Mutating a minibinder against a Leptospiraceae Clp amino terminal domain protein

A loop tyrosine, offering both an aromatic face and a polar tip, marks this site on the Clp amino terminal domain protein from Leptospiraceae. The binder has 70 residues and three helices. Every structure and outcome here is computed, and none is measured.

Target sequence: MLEFTKRAKRVINEIAQDEAKRLGSDYIGPEHILLGLLKEEDSVAIKILNNLNINLNELRKEVERRTREASGALLMDVAGGQDRYQKIIELSKEEAKRLKHNYVGTEHILLALLRDNNNIAGGALYSFSVNYNVIKSEILRLLGAPPTSSVGVSSTTQSGPQPRQEKPNSHLG

Starting binder, the first running best: MVALELMLEDMTEFLSYDENMRLFNGFIRKYKRYLKRSSSREARARYRELIRLTKKSKRRYIRKWKRENN

Folding the sequences together gives this model.
Amino acid sequence: MLEFTKRAKRVINEIAQDEAKRLGSDYIGPEHILLGLLKEEDSVAIKILNNLNINLNELRKEVERRTREASGALLMDVAGGQDRYQKIIELSKEEAKRLKHNYVGTEHILLALLRDNNNIAGGALYSFSVNYNVIKSEILRLLGAPPTSSVGVSSTTQSGPQPRQEKPNSHLG
Amino acid sequence: MVALELMLEDMTEFLSYDENMRLFNGFIRKYKRYLKRSSSREARARYRELIRLTKKSKRRYIRKWKRENN
């Protein structure tokens, strides 16, 4: 039902793998996914980070430093790294579902990385004051759920403008 | 392209032309409603910009669809 966008697929299937090779890693993990996101300049994730005035070059350097440090200290084996990679894939789908989006984009991958502080990517992001709630708020500020006629009426309990995430009848679920 | 435009482009990837037209028109209608309810100068300016960008994305989608289906 939910599919990764072309940009998101390129990040998780291609660029993250290239980054793992470039860094000499024996596995593909969340840190390589984040490095891949940082190279996909036309992604929603990058536009959001730029809107938040995050220094992307410094973030990239920090992720690379932590990745090389972890490799040198032998803190991660191949199986553990690949398990964390797969966890990010599944969390990305969950985040898109929570927002009632009909796709899994780079913004959802970014949210997934931030849900688990116990990975190199999440730790680096938090050190730049980027956290789950900040990113989710920015996503909702830009684009909430697709509008529906019936749910729009039922959301009148709010006093101001509010995007509510309800599926339109134009999507087969 | 700004973030909203990319999100709309990604969202249209998996829908039919008619579904996407309903989607664009639905978002425009929603933002117009929010604009009408907002009293803050900053919020109103933001909703006007969201409407403008959504309309721009709709036109861009229509041109792309015609190119690919003609």

1. Binder E9, in helix 1, forms a salt bridge with target R7, and binder L23, in helix 2, rests on target P146. Would binding be better or worse after E9L and L23K? Worse, by prediction. No reliable pose emerges; losing the charge pair may contribute, but neither mutation is tested alone.

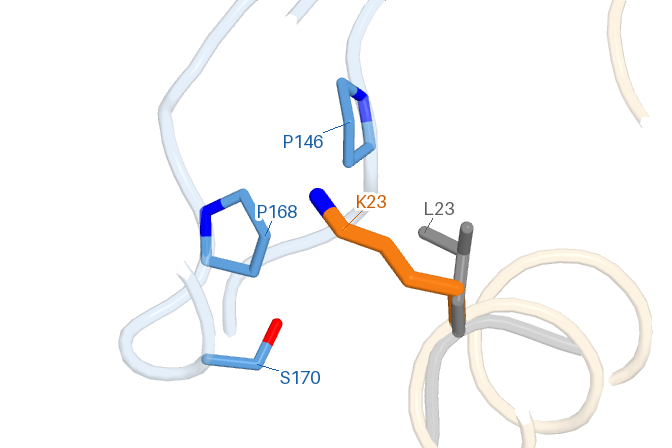
L23K near target P146, P168 and S170, with the old side chain gray, the new one orange and target residues blue. Only one of the repeated predictions is pictured each time, with dashes for its possible hydrogen bonds; the text goes by what most predictions agree on, which may be fewer bonds.

2. Binder Y31, in helix 2, hydrogen-bonds to the backbone of target L142, while binder Y47, in helix 3, meets target P161. With Y31L and Y47A, would binding get stronger? No, it is predicted to weaken greatly. The mutant cannot be placed with confidence. Leucine lacks the bonding hydroxyl and alanine the ring, so either loss could matter.

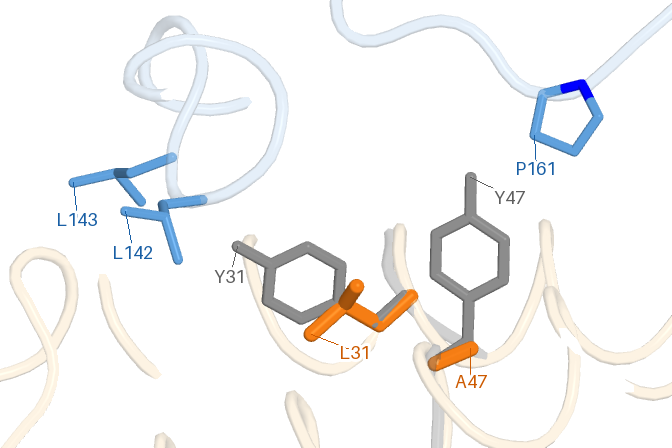
Y31L and Y47A with target L142, L143 and P161.

3. Binder F27, in helix 2, covers target L143 and A145 to P147; binder R46, in helix 3, lies against the like-charged target R141. Any binding penalty from F27M and R46M? Yes, a large predicted one. The pose is uncertain, but any relief of repulsion seems outweighed, perhaps by lost packing.

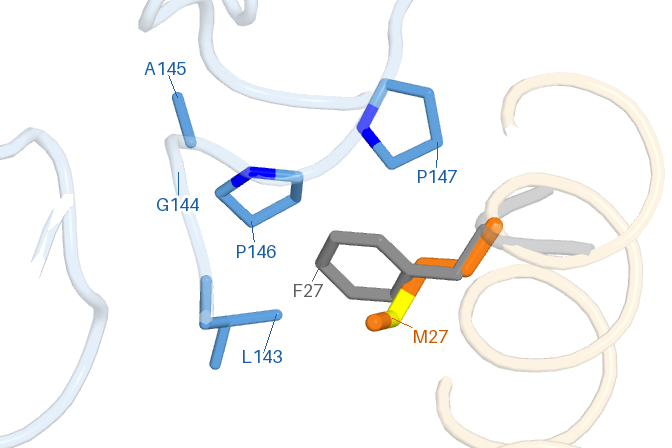
F27M beside target L143 to P147.

4. Binder D10, in helix 1, touches target T5 and Y103 and pairs with target R7, close to the target's acidic E107. Binder Y34, in helix 2, meets target P161. Would the binder bind better or worse after D10V and Y34D? Far worse, in the model. No dependable pose results, and valine's inability to form the salt bridge is one plausible cause.

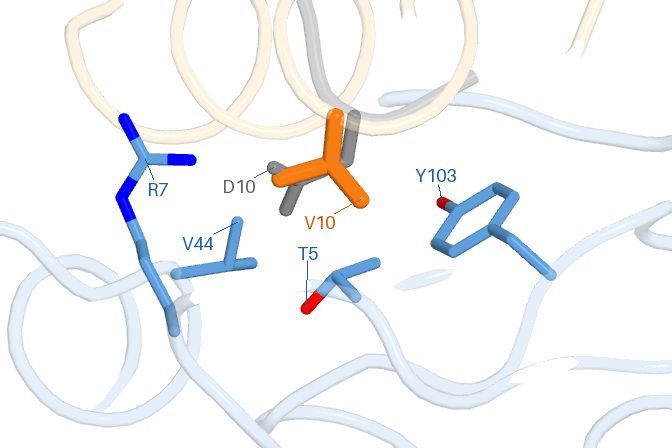
D10V among target T5, R7, V44 and Y103.

5. Binder K30, in helix 2, hydrogen-bonds to the backbone of target A145 and touches target P147; binder Y34 leans on target P161. Would K30L and Y34E strengthen binding? No, it is expected to fall sharply. Placement is unresolved, possibly because both mutations remove holds on the target's proline-rich tail.

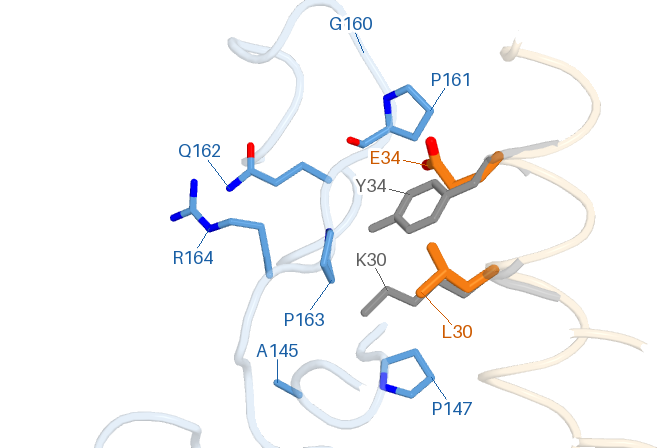
K30L and Y34E near target A145, P147 and P161.

6. Binder L4, in helix 1, sits against target L143, and the binder's loop residue L15 grazes target N102. Any penalty from L4F and L15R? None; the prediction is a bonus, and this mutant becomes the running best. F4 and R15 keep the same partners, but the pose shifts. Binder A3 reaches target K47, and binder Y31 and R46 bond to the backbones of target L143 and L142, respectively. Binder F27 leaves target L143 and P146, and binder K30 loses its hydrogen bond. The gain may come from this reseating.

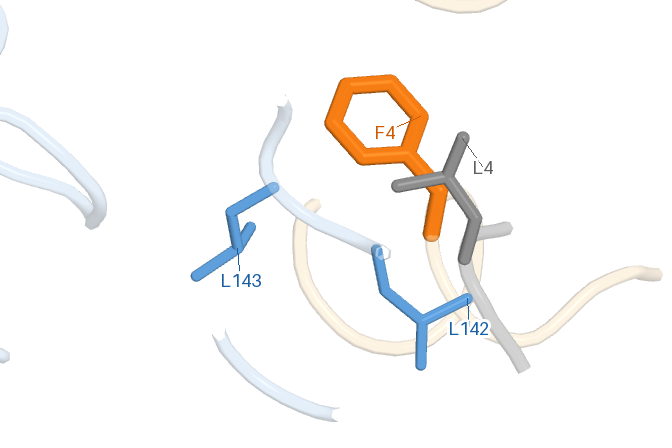
L4F beside target L142 and L143.

7. Binder M7, in helix 1, nestles against target V44 and L143. The binder's loop residue E13 touches target T5 and K6, bonding to the latter's backbone. Is binding better or worse after M7F and E13Y? Much worse, as modelled. No trustworthy pose appears; a rigid ring may fit poorly where methionine can bend.

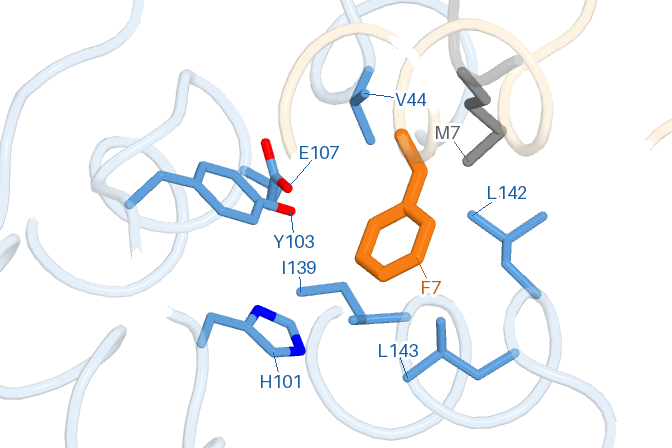
M7F amid target V44, Y103, I139 and L143.

8. Binder L23 now has no consistent target partner, and binder F27 rests on target P161. If the binder carried L23M and F27Y, would it bind more strongly? No, predicted binding stays about the same, and the running best stands. Neither new side chain holds the target steadily, which may explain the tolerance for these conservative changes.

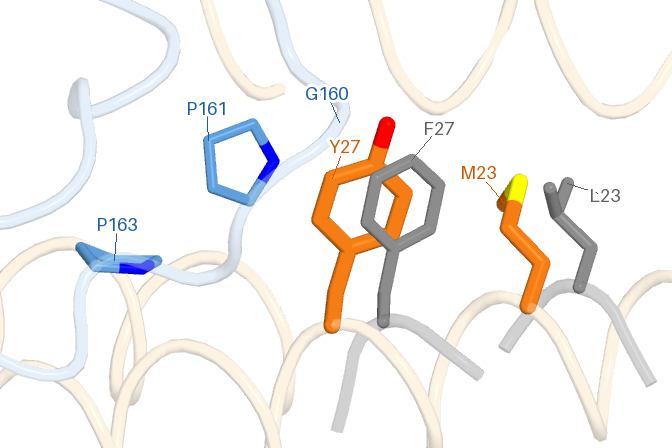
F27Y and L23M with target G160, P161 and P163.

9. Binder M7 contacts target V44 and L143, while binder Y47 skims target A145 to P147. Any cost to M7L and Y47R? Yes, a heavy one is predicted. The complex is poorly defined. Branched leucine may be the wrong shape despite being hydrophobic, or arginine may disturb helix 3.

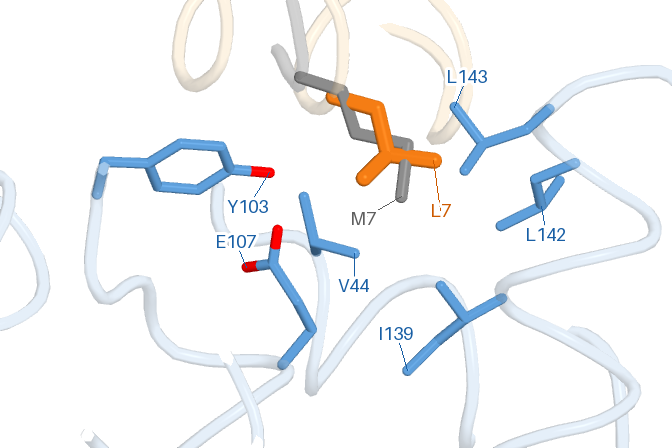
M7L amid target V44, I139 and L143.

10. Binder A3, in helix 1, fits against target K47 and L142, and binder R15 brushes target N102. Would the binder bind better or worse after A3M and R15H? Far worse, the calculation suggests. Without a credible pose, crowding at the small alanine's position is only a guess.

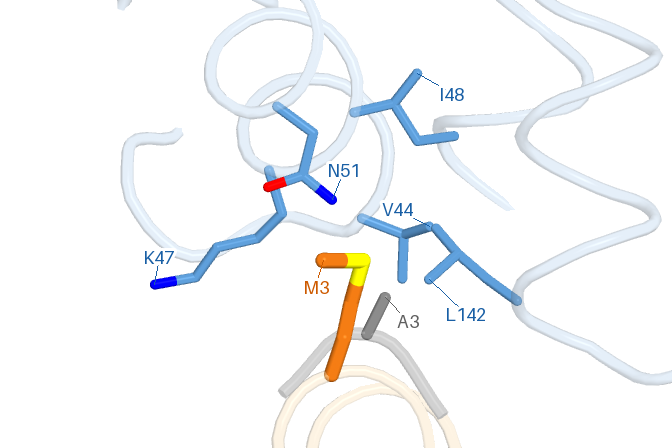
A3M near target K47, I48 and L142.

11. Binder D10 pairs with target R7 and touches target T5 and Y103; binder E13 bonds to the backbone of target K6. Would D10Y and E13D tighten binding? No, it is predicted to loosen greatly. The mutant finds no convincing placement. Tyrosine removes a charge and aspartate shortens a reach, so both polar links may suffer.

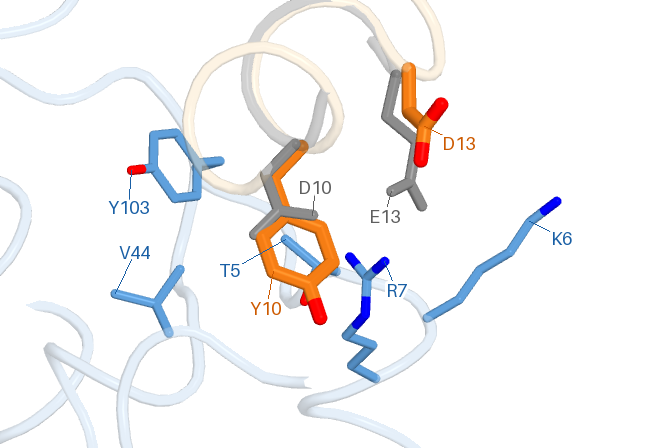
D10Y and E13D with target T5, K6, R7 and Y103.

12. Binder M11, in helix 1, lies on target Y103 and P161, and binder G26, in helix 2, hardly reaches target P163. Any penalty from M11F and G26E? None; computed binding improves, and both mutations join the running best. F11 contacts target H101 and Y103 and makes a backbone hydrogen bond with target N102, while E26 has no lasting partner. Binder D10 loses its salt bridge here. Aromatic packing plausibly helps, although its effect is not isolated.

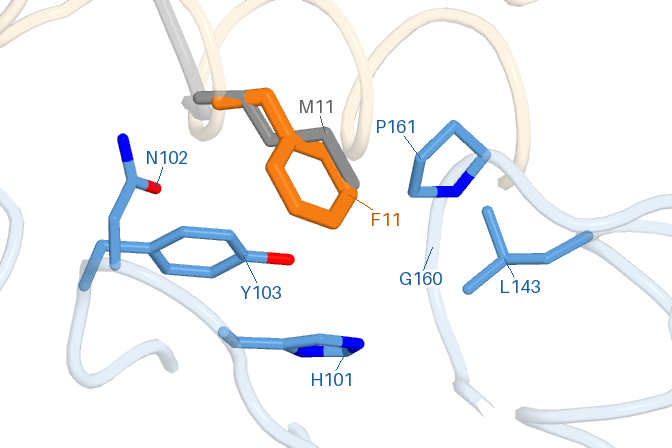
M11F beside target H101, N102 and Y103.

13. The binder's loop residue F14 touches target E3, T5 and Y103, while binder F27 now lacks a regular target contact. Better or worse binding after F14Q and F27L? Far worse, by prediction. The pose is unreliable; lost interface packing or altered packing within the binder could be responsible.

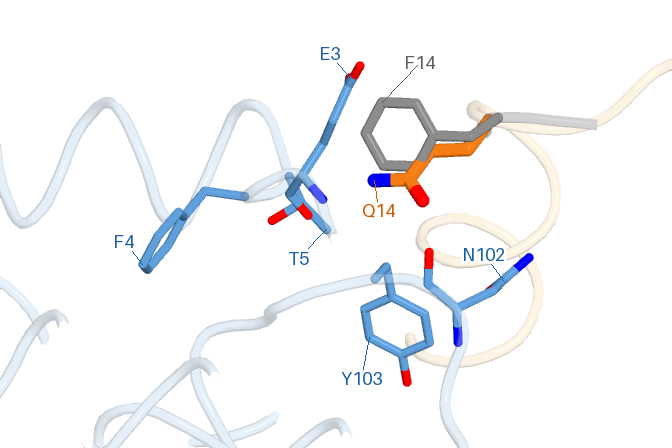
F14Q near target E3, T5 and Y103.

14. Binder F27 has no firm hold on the target, and binder Y34 rests on target P163. With F27L and Y34R, would binding get stronger? No, a steep drop is expected. There is no secure pose to explain it. F27L recurs from the previous mutant, hinting that the ring supports the binder's own fold.

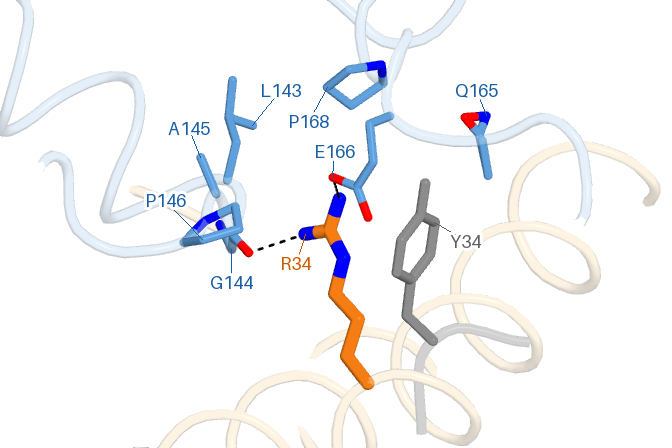
Y34R near target L143, G144 and E166.

15. Binder F14 covers target E3, T5 and Y103, and binder Y47 touches target G144 and bonds to its backbone. Any penalty from F14A and Y47F? Yes, the model shows one. A14 loses steady contact, and F47 keeps the packing without the bond. Binder F11 and E13 gain contact with target N102 and K6, respectively, apparently too little to compensate.

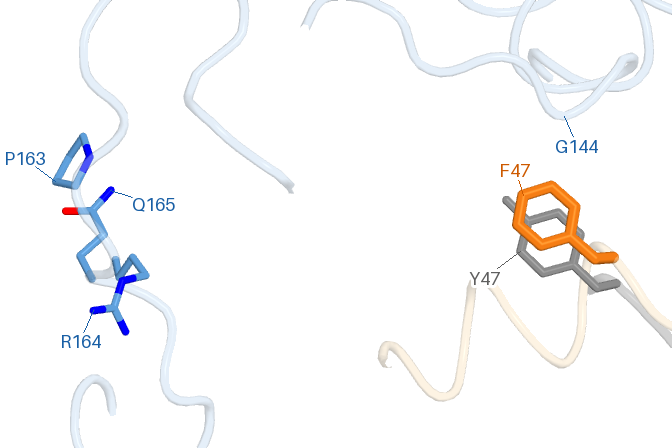
Y47F with target G144 and P163 to Q165.

16. Binder M7 lies against target V44 and L143, and binder Y34 against target P163. Would binding be better or worse after M7R and Y34Q? Much worse, as computed. No clear pose forms, and placing a charge against two hydrophobic side chains is a likely problem.

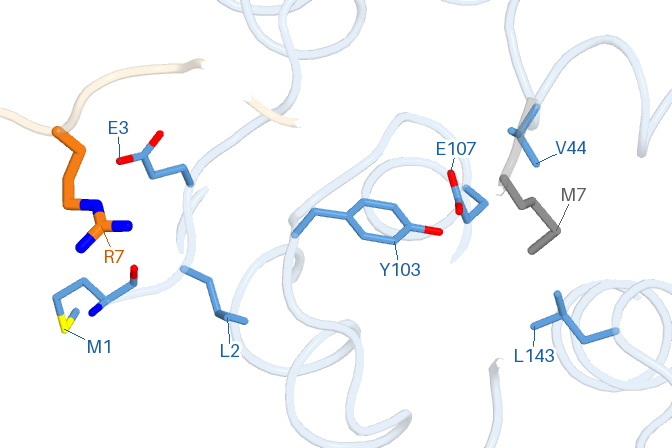
M7R among target V44, Y103, E107 and L143.

17. Binder F14 still meets target E3, T5 and Y103, and binder Y34 target P163. If the binder carried F14G and Y34R, would binding strengthen? Yes, it is predicted to, and this mutant becomes the running best. The pose shifts: G14 has no stable contact, R34 bonds to the backbone of target G144, and binder E13 and R15 settle against target K6 and N102, respectively. Glycine may let the loop bend in ways alanine and glutamine cannot. Y34R fares badly alongside F27L, so the accompanying mutation seems to matter.

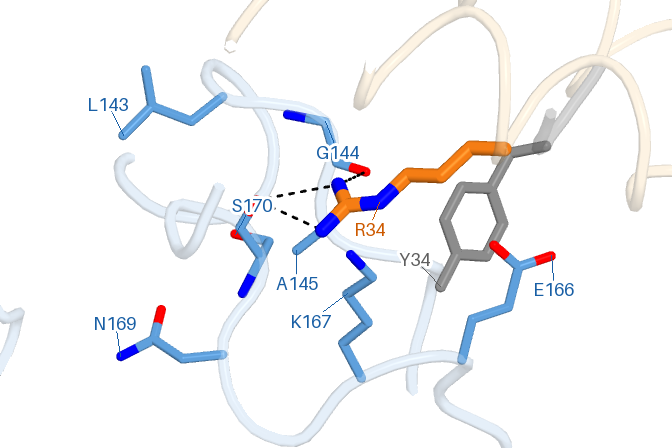
Y34R near target G144, E166 and N169.

The overall best carries L4F, M11F, F14G, L15R, G26E and Y34R. It has a confidently modelled interface and is predicted to bind far better than the start.

Final sequence: MVAFELMLEDFTEGRSYDENMRLFNEFIRKYKRRLKRSSSREARARYRELIRLTKKSKRRYIRKWKRENN

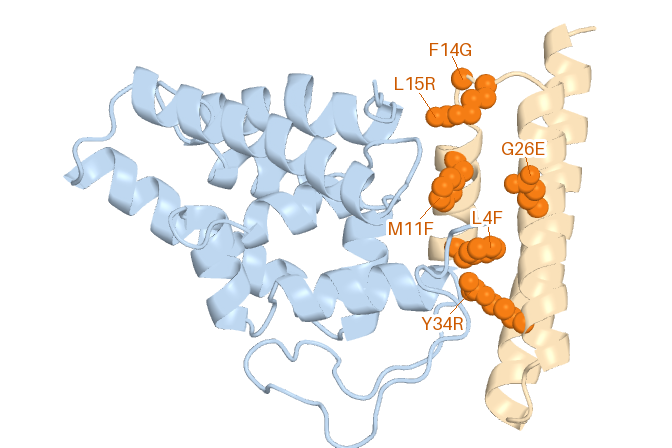
The whole final complex, with the target pale blue, the binder pale orange and side chains that differ from the start as orange spheres.

The predictions favor a hydrophobic face on binder helix 1: small A3 against target K47 and L142, F4 on target L143, L6 and flexible M7 on target V44, and aromatic F11 against target H101 and Y103. Beside this face, the binder's acidic E9 and D10 both pair with target R7 in the final complex. The following loop does best with glycine at 14, while binder E13 and R15 bond to the backbones of target K6 and N102.

They also favor hydrogen-bond donors facing the target backbone from R141 to G144, supplied by binder Y31, R34, R46 and Y47. They disfavor replacing binder M7 or D10, enlarging binder A3, removing the ring at binder position 27, or giving up the tyrosines at 31 and 47. Because every mutant changes two positions, each of these single-residue preferences remains an inference.